Fitting a nanobody to a helix and its neighbouring loops on a nucleoside deaminase

Greasy and charged side chains sat side by side on this patch of a nucleoside deaminase from Bacillota. One helix displayed a tyrosine and leucines among polar residues, and nearby loops offered a similar mixture. A binder had to cover the nonpolar surface without stranding a charge away from water or a partner. All structures and binding effects described here were predicted by computer, and none was measured in a laboratory.

The target sequence was: MDQDTKYMDLAYQEALKCLDKDEVPVGAIIVKDNQVIAWGHNLRETTNLATAHAEIIAINMACDKLNSWYLDECTLYVTLEPCVMCSGAIINSRIKRVVFGHLKIDG

The starting binder was a nanobody of 117 residues: QVQLVESGGGLVQAGDSLRLSCAASGRTDSIDIMGWFRQAPGKERERVASIFLDIGVTDYADSVKGRFTISRDNAKRTLYLQMNTLKPEDTAVYYCAAAVDLRTLYWGQGTQVTVSS

A model of the two together, with the target as the first chain:
């Protein structure tokens, strides 16, 4: 059993929570020490916040849980390749490893 | 263009089971996610269950977890919802939904499920 596949399935499960309204179904999970410590799914349309991407929500949750901006022992699992904004947040938070899925958005 | 047609609704007693079907037609090869929603009178529509068709990952609302099962037959483009141990609070119009290209959501016309005590 591949741990990355297990955690990626959880990220996909989180993405399914987007299936209400015009949200791109992106889900994200953050793992530290083989424990899921944070999660998120796209809420941009739901909240009218331009930055409410799955990755940003999960990163902020992990920082809050660890009381630190520094996520250097964490792995981020996300169902879609991060955009420029989210890639910057990943770099700034020092996330050790990113695993992303193969979902693609046409257009 | 995708058309969705639900069937299998009806009037049942509490504790009974029902199986809903949703037949998808049109340009179905672009459907990524399908799901079931429900709307009871005076309430907002709520997600019941959803599935990524290709990979089979599912998610359920807490209120139905353990009682309802979503499944699909990709060869026929049919989505199912097996509803076991039905309760009066499950009474609603049930809608099938499909997301195309991860963006555009198509809806069926709904099928009534009524659960009496």
């Amino acid at each position: 059993m591949d741990q990355d596949t297990k955690y990626m399935d959880l990220a996909y499960q989180e993405a399914l929570k987007c299936l209400d309204k015009d949200e791109v179904p992106v889900g994200a999970i953050i793992v530290k020490d083989n424990q899921v410590i944070a999660w998120g799914h796209n809420l941009r349309e739901t909240t009218n916040l331009a930055t409410a991407h799955a990755e940003i929500i999960a990163i902020n949750m992990a920082c809050d849980k660890l009381n630190s901006w520094y996520l250097d022992e964490c792995t981020l699992y996300v169902t879609l390749e991060p955009c420029v904004m989210c890639s910057g947040a990943i770099i700034n938070s020092r996330i050790k490893r990113v695993v992303f899925g193969h979902l693609k958005i046409d257009g | 263009q995708v058309q969705l047609v639900e069937s299998g609704g009806g009037l049942v007693q509490a504790g009974d089971s029902l199986r809903l079907s949703c037949a998808a037609s049109g340009r179905t090869d672009s459907i990524d996610i399908m799901g079931w929603f429900r709307q009871a009178p005076g309430k907002e529509r709520e997600r019941v269950a959803s599935i990524f068709l290709d990979i089979g990952v599912t998610d359920y609302a807490d209120s139905v977890k353990g009682r309802f099962t979503i499944s699909r037959d990709n060869a026929k483009r049919t989505l199912y919802l097996q509803m076991n141990t039905l309760k009066p609070e499950d009474t609603a119009v049930y809608y099938c939904a499909a997301a195309v290209d991860l963006r555009t959501l198509y809806w069926g016309q709904g099928t009534q499920v009524t659960v009496s005590s």

Residues are numbered sequentially along each chain, without an antibody numbering scheme. At the start, the binder's CDR2 loop lay along the target helix, with Phe52 against Tyr12, Ala15 and Leu16 and also reaching the target's loop residue Leu103. The binder's CDR1 and framework met the helix around Leu19, while CDR3 extended toward the target's Pro25 and Asp106. Each round made one change to the best design so far and was judged against it.

Round 1 made the change Leu105Lys in CDR3, and the design ranked better. The leucine had rested against the target's Leu19, which the lysine only grazed. Meanwhile, the binder's framework residue Arg47 formed a salt bridge with the target's Asp20, and the binder's Phe37 left that aspartate. Giving Asp20 a charged partner in place of a nonpolar ring probably outweighed the lost leucine contact. Lys105 was carried forward.

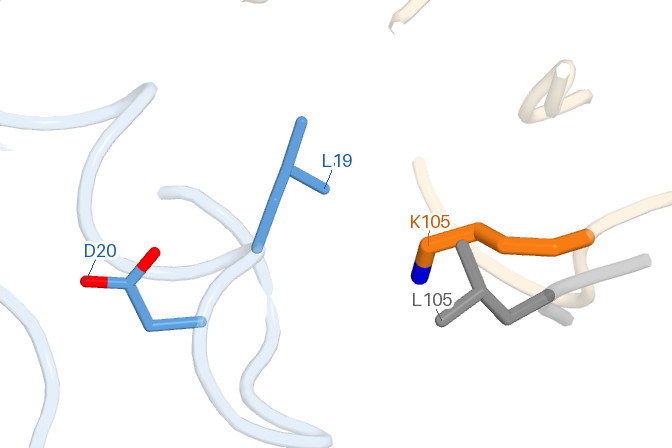
Leu105Lys near the target's Leu19 and Asp20, with the old side chain in gray, the new one in orange and target residues in blue. Only one of the repeated predictions is pictured each time, with dashes for its possible hydrogen bonds; the discussion ignores those that don't recur across predictions.

In round 2, Leu102Tyr in CDR3 ranked worse. The leucine had touched the target's Pro25 and Leu103, and the tyrosine kept these while adding Lys104 and Ile105. The wider reach did not explain the decline, though a rigid ring with a polar tip may have fitted these loops less comfortably. Leu102 stayed.

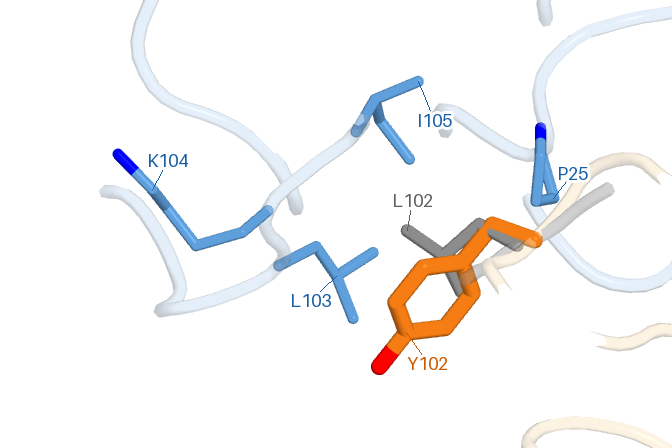
Leu102Tyr with the target's Pro25, Leu103, Lys104 and Ile105.

Round 3 reversed a charge in CDR3 with Asp101Arg, and the predicted effect was positive. The aspartate had made only glancing contact with the target's Lys104 and Asp106, and in the starting model its negative charge had sat close to that of Asp106. The arginine lay against Asp106, and the binder's Arg103 gained contact with the target's Ile105. Replacing a like charge with an opposite one was a plausible source of the gain, although no salt bridge appeared. Arg101 joined Lys105 in the best design so far.

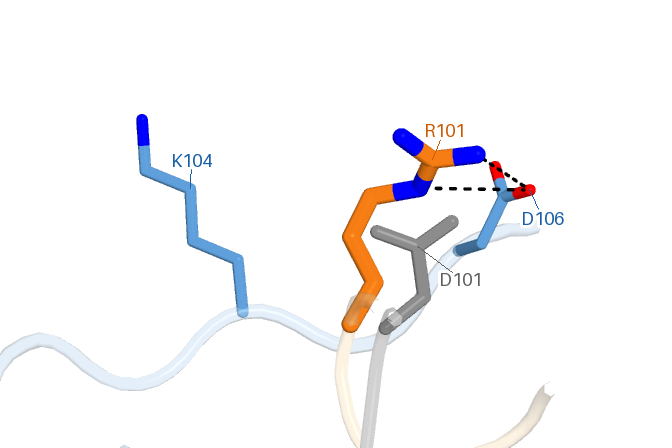
Asp101Arg beside the target's Lys104 and Asp106.

Round 4 added a hydroxyl to a CDR2 ring with Phe52Tyr, and the design ranked about the same. The tyrosine kept the target's Tyr12, Leu16 and Leu103 but lost Ala15. Elsewhere, the binder's Leu102 reached the target's Leu80, while its Lys105 lost a salt bridge it had been making with the target's Asp22. The hydroxyl seemed to be tolerated without a net benefit, and Phe52 was retained.

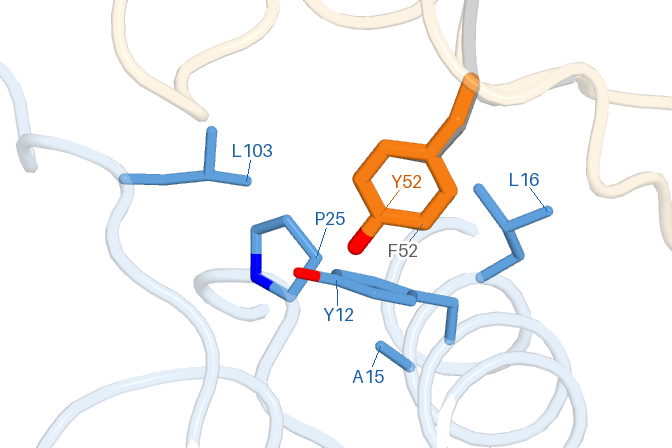
Phe52Tyr among the target's Tyr12, Ala15, Leu16, Pro25 and Leu103.

Ile33Leu, the CDR1 change of round 5, was expected to hurt. Isoleucine had spanned the target's Leu16 in the helix and Pro25 in the following loop, whereas leucine met Leu19 instead. The two side chains are isomers of similar greasiness, so the position of the branch was the likely issue. Ile33 was kept.

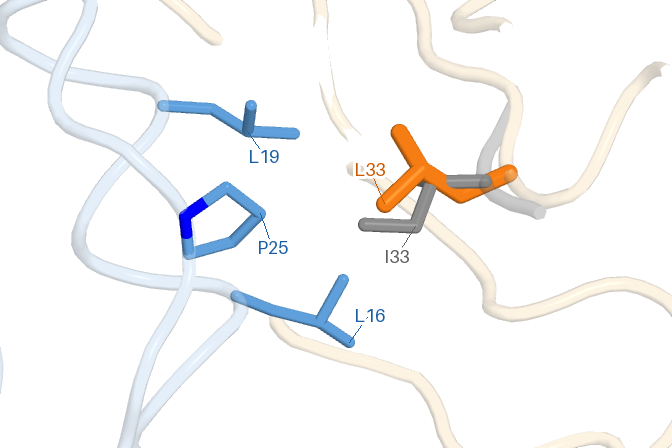
Ile33Leu with the target's Leu16, Leu19 and Pro25.

Round 6 shortened a CDR3 side chain with Leu102Val, which ranked far worse. The valine traded the target's Pro25 and Leu103 for Val24 and Ile105. The binder's Arg103 also left the target's Ile105 and formed a salt bridge with Glu45, suggesting that the loop had rearranged. With both a larger and a smaller replacement now rejected, leucine appeared to offer a particular fit.

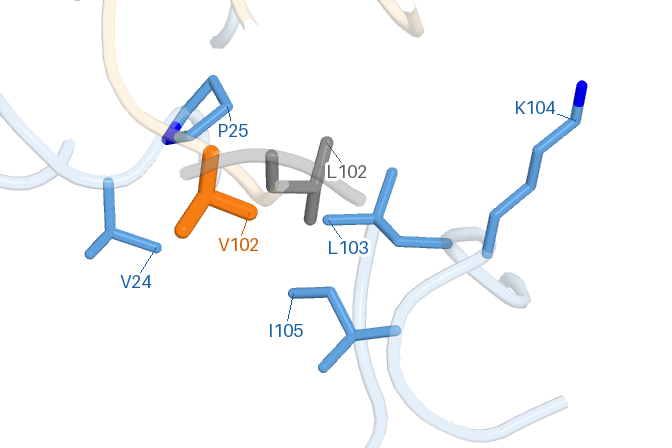
Leu102Val with the target's Val24, Pro25, Leu103, Lys104 and Ile105.

In round 7, Arg103Gly removed a CDR3 side chain, and the predicted effect was strongly negative. The arginine had leaned on the target's Ile105, while glycine only brushed Glu23. Its neighbours shifted too: the binder's Arg101 lost the target's Asp106, and its Leu102 lost Pro25. Glycine allows a backbone much more freedom, so the change may have loosened the whole loop. A new hydrogen bond from the binder's Lys105 to the backbone of the target's Leu19 did not compensate, and Arg103 remained.

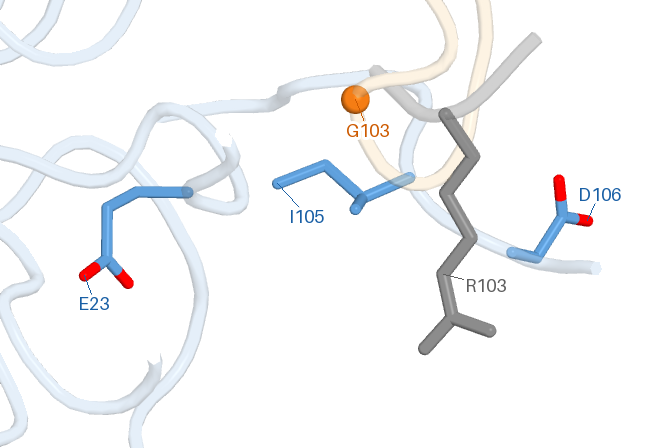
Arg103Gly near the target's Glu23, Ile105 and Asp106.

Round 8 placed a proline in CDR2 with Val57Pro, and the design ranked much worse. Valine had covered the target's Asp9, Tyr12 and Gln13, but proline missed Gln13. That glutamine also lost its hydrogen bond to the backbone of the binder's Thr58 and its contact with the binder's Asp59. Proline restricts backbone geometry and probably disturbed the stretch that met Gln13. The change was discarded.

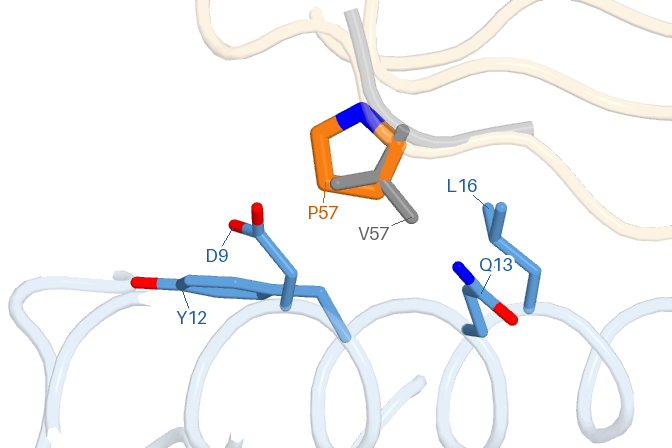
Val57Pro along the target's Asp9, Tyr12, Gln13 and Leu16.

Arg103Trp, tried in CDR3 in round 9, ranked worse. The tryptophan settled against the target's Val24, giving up the arginine's contact with Ile105. A large ring evidently could not stand in for a long, flexible, positively charged side chain, although the contacts did not show which property mattered. The arginine was retained.

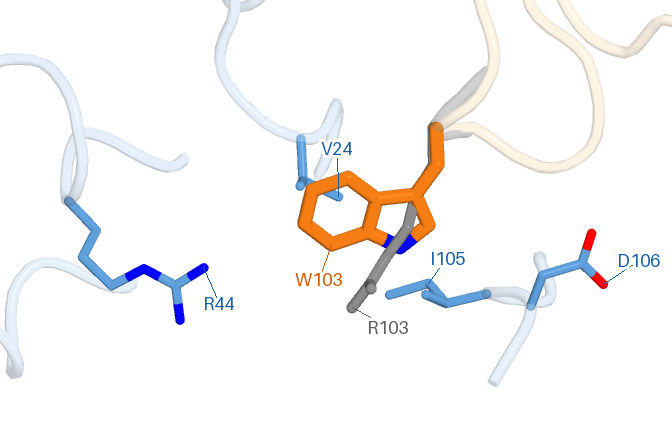
Arg103Trp with the target's Val24, Arg44, Ile105 and Asp106.

Round 10 brought Asp59Thr in CDR2, which was expected to hurt considerably. Threonine still touched the target's Gln13 and Leu16, but it had no charge to continue the aspartate's salt bridge with Lys17. The bridge from the binder's Arg47 to the target's Asp20 also vanished, as did the hydrogen bond from the binder's Thr58 backbone to Gln13. The aspartate, which stayed, appeared to help align a row of polar contacts along the helix.

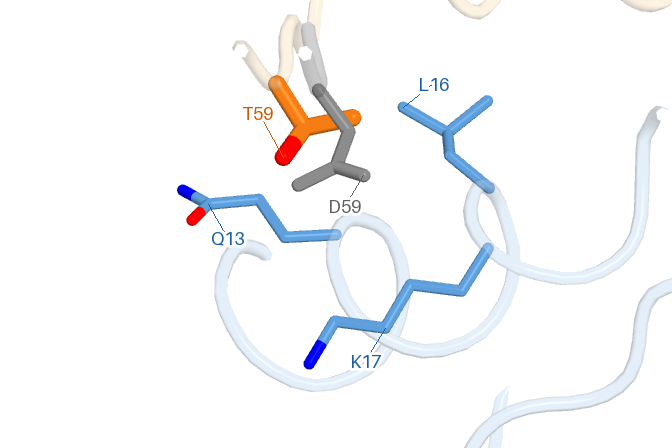
Asp59Thr facing the target's Gln13, Leu16 and Lys17.

Round 11 restored the original CDR3 residue with Lys105Leu, and the design ranked far worse. Leucine regained the target's Leu19 at the cost of the lysine's salt bridge with Asp22. The binder's Arg47 lost Leu19 and its bridge to Asp20, ending up near the like charge of the target's Lys17, while the binder's Phe37 returned to Asp20. This mirrored round 1 and suggested that Lys105, which was kept, supported a favorable arrangement of charges beyond its own.

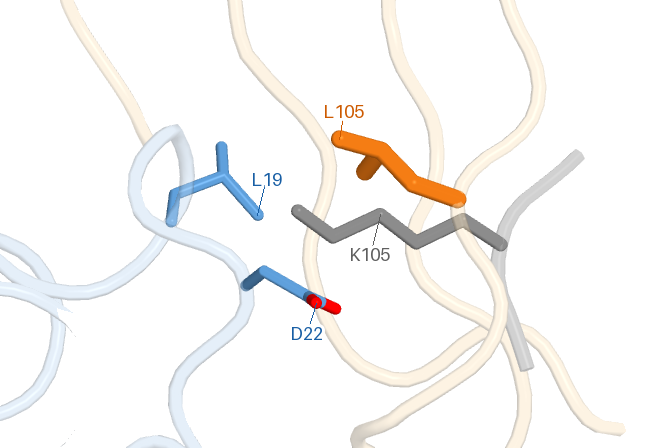
Lys105Leu near the target's Leu19 and Asp22.

With Phe52Met in CDR2, round 12 had a large negative predicted effect. Methionine held on to the target's Tyr12 and Leu16 but lost Ala15 and Leu103. Since tyrosine had given up Ala15 with no overall penalty, the loss of Leu103 or of the flat ring itself was the more likely cause. The change was not adopted.

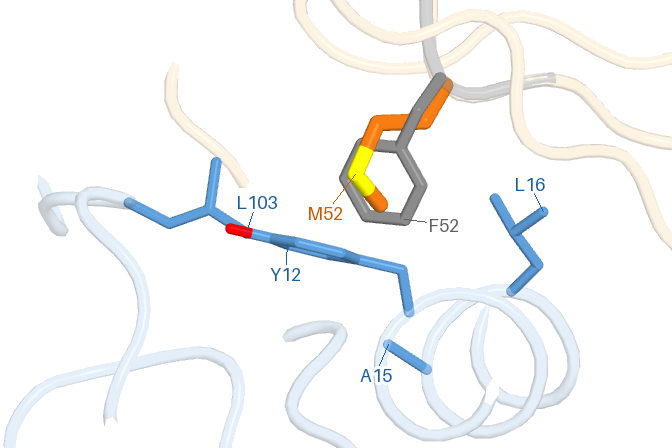
Phe52Met with the target's Tyr12, Ala15, Leu16 and Leu103.

Round 13 enlarged another CDR2 residue with Ile55Phe, and it ranked worse. Isoleucine had touched the target's Tyr12, and phenylalanine kept that contact while adding Leu103. The contacts offered no clear reason for the drop, though the ring may have crowded a spot already served by the binder's Phe52. Ile55 stayed.

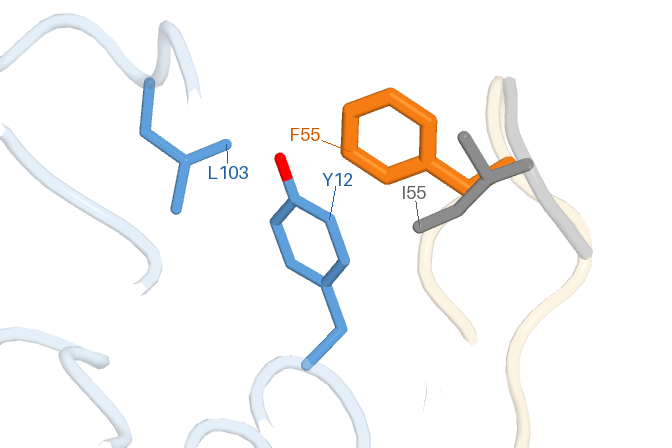
Ile55Phe beside the target's Tyr12 and Leu103.

In round 14, the CDR3 change Arg103Tyr was expected to hurt substantially. Like tryptophan, tyrosine met the target's Val24 in place of Ile105, and this time the binder's Arg47 also slipped off the target's Leu19. Every replacement tried here had removed both the positive charge and the Ile105 contact, so their contributions could not be separated. Arg103 was kept again.

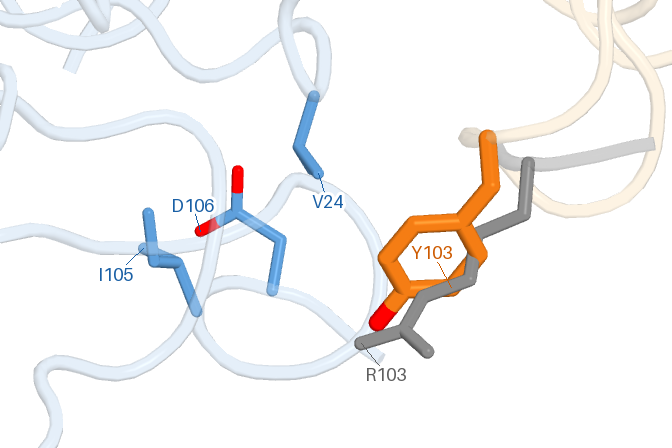
Arg103Tyr with the target's Val24, Ile105 and Asp106.

Phe52Val in CDR2 ranked worse in round 15. The small side chain reached the target's Tyr12 and Leu16 but fell short of Ala15 and Leu103, again pointing to the value of a ring linking helix and loop. The binder's Ser50 gained contact with Leu16, and its Arg103 lost the target's Ile105. Valine was dropped, and the contacts left it unclear why it cost less than methionine.

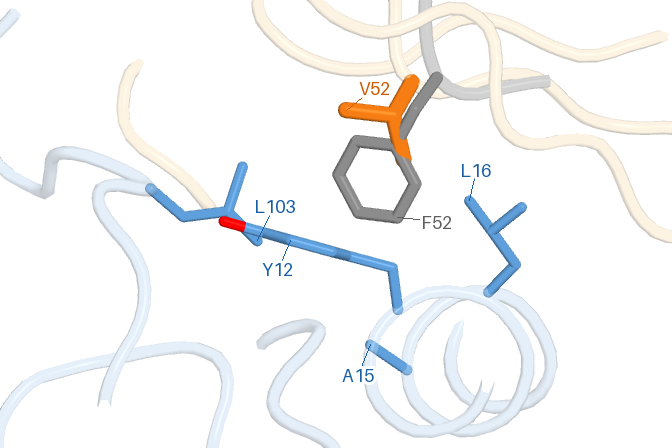
Phe52Val with the target's Tyr12, Ala15, Leu16 and Leu103.

Round 16 tested Phe52Leu at the same CDR2 position, and the design ranked far worse. Of the phenylalanine's partners on the target, only Tyr12 remained. A new hydrogen bond from the binder's Ser50 to the backbone of the target's Leu16 did not make up the difference. Greasiness alone seemed insufficient here, and the change was set aside.

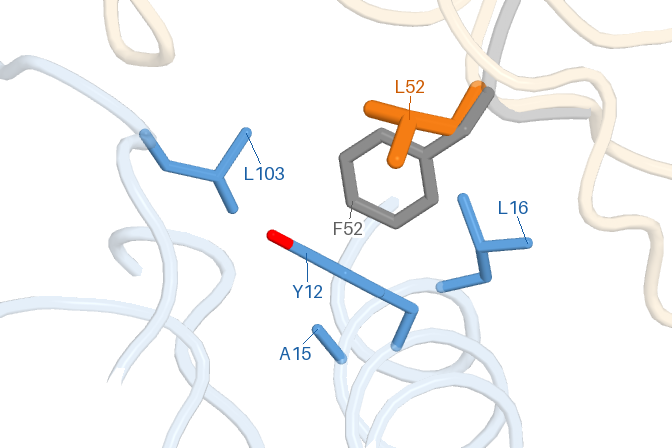
Phe52Leu with the target's Tyr12, Ala15, Leu16 and Leu103.

Round 17 tried Phe52Trp in CDR2, and the predicted effect was positive. Like tyrosine, tryptophan kept the target's Tyr12, Leu16 and Leu103 and let go of Ala15, but it also formed a hydrogen bond to the backbone of Tyr12. Its indole ring combines a broad nonpolar face with an NH donor, and that pairing probably explained its advantage. Trp52 entered the best design so far, alongside Arg101 and Lys105.

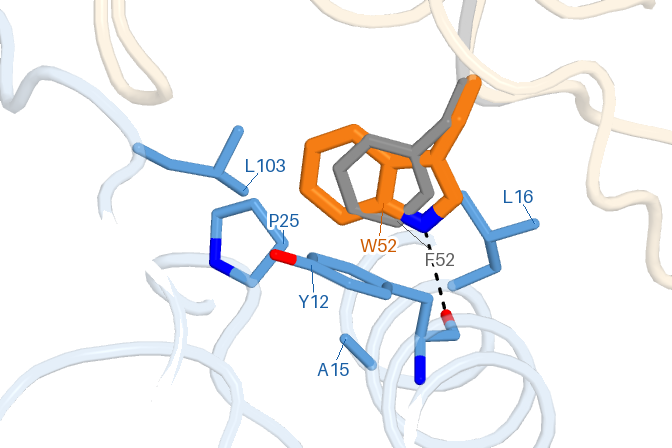
Phe52Trp among the target's Tyr12, Ala15, Leu16, Pro25 and Leu103.

In round 18, Val57Phe in CDR2 ranked far worse. Valine had nestled against the target's Asp9, Tyr12 and Gln13, but the phenylalanine variant could not be placed reliably on the target, so its contacts were unknown. Too much bulk against the helix was one possible reason. Val57 was retained.

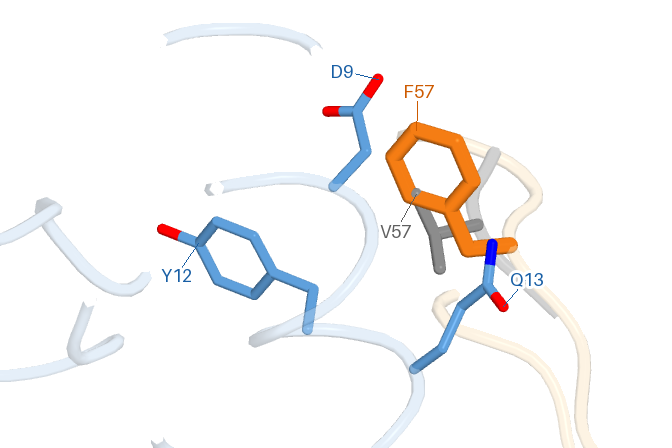
Val57Phe with the target's Asp9, Tyr12 and Gln13.

Round 19 made the CDR2 change Asp59Tyr, with a strongly negative predicted effect. Tyrosine lay against the target's Gln13, Leu16 and Lys17, but lacked the aspartate's hydrogen bond to Gln13 and salt bridge with Lys17. The binder's Arg47 also lost the target's Leu19, as its Phe37 moved onto Leu19 and Asp20. Together with the threonine result, this suggested that covering the surface was no substitute for pairing with its charge. Asp59 stayed.

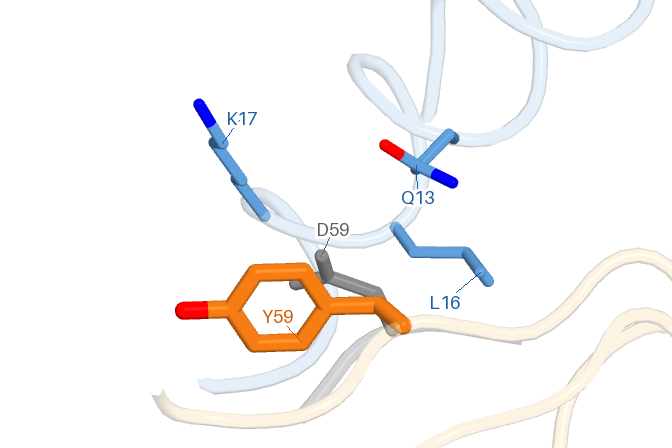
Asp59Tyr facing the target's Gln13, Leu16 and Lys17.

The best design overall came from round 17 and carried Phe52Trp, Asp101Arg and Leu105Lys. It ranked far better than the starting nanobody, and its interface was predicted with confidence.

Its sequence was: QVQLVESGGGLVQAGDSLRLSCAASGRTDSIDIMGWFRQAPGKERERVASIWLDIGVTDYADSVKGRFTISRDNAKRTLYLQMNTLKPEDTAVYYCAAAVRLRTKYWGQGTQVTVSS

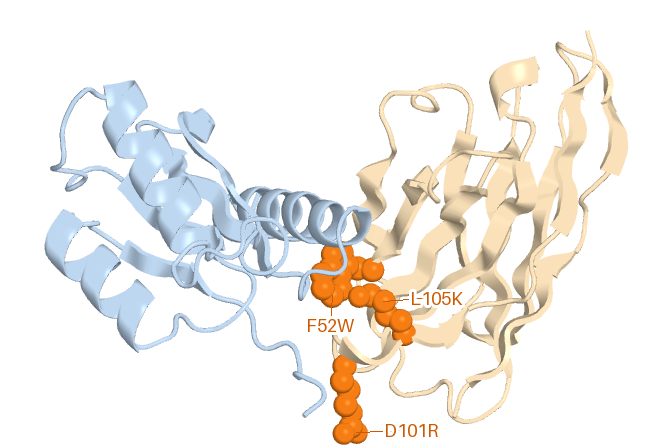
The final complex, with the target in pale blue, the binder in pale orange and side chains that differ from the start as orange spheres.

For this target, the predictions favored an aromatic ring at binder position 52, spanning the target's Tyr12, Leu16 and Leu103, and especially tryptophan with its hydrogen bond to the helix backbone. Around it they preferred aliphatic side chains of specific shapes: the binder's Ile33 against Leu16 and Pro25, Ile55 against Tyr12, Val57 against Asp9, Tyr12 and Gln13, and Leu102 against Pro25 and the target loop from Leu103 to Ile105.

Along the polar edges, they favored complementary charges. The binder's Asp59 paired with the target's Lys17 and joined the backbone of its neighbour Thr58 in hydrogen bonding to Gln13. The binder's Arg47, never itself varied, paired with Asp20, and its Lys105 with Asp22. Arginine was preferred at binder positions 101 and 103, both of which lay against the target's Asp106 in the final model.

The choices to avoid, according to the predictions, were non-aromatic residues at binder position 52, rings at 55, 57 and 102, proline at 57, a reshaped branch at 33 and a shorter chain at 102. So were an acid at 101 and uncharged replacements at 59, 103 and 105. Touching more of the target was no guarantee of a better ranking, and the favored side chains were those that appeared to match its local shape and charge.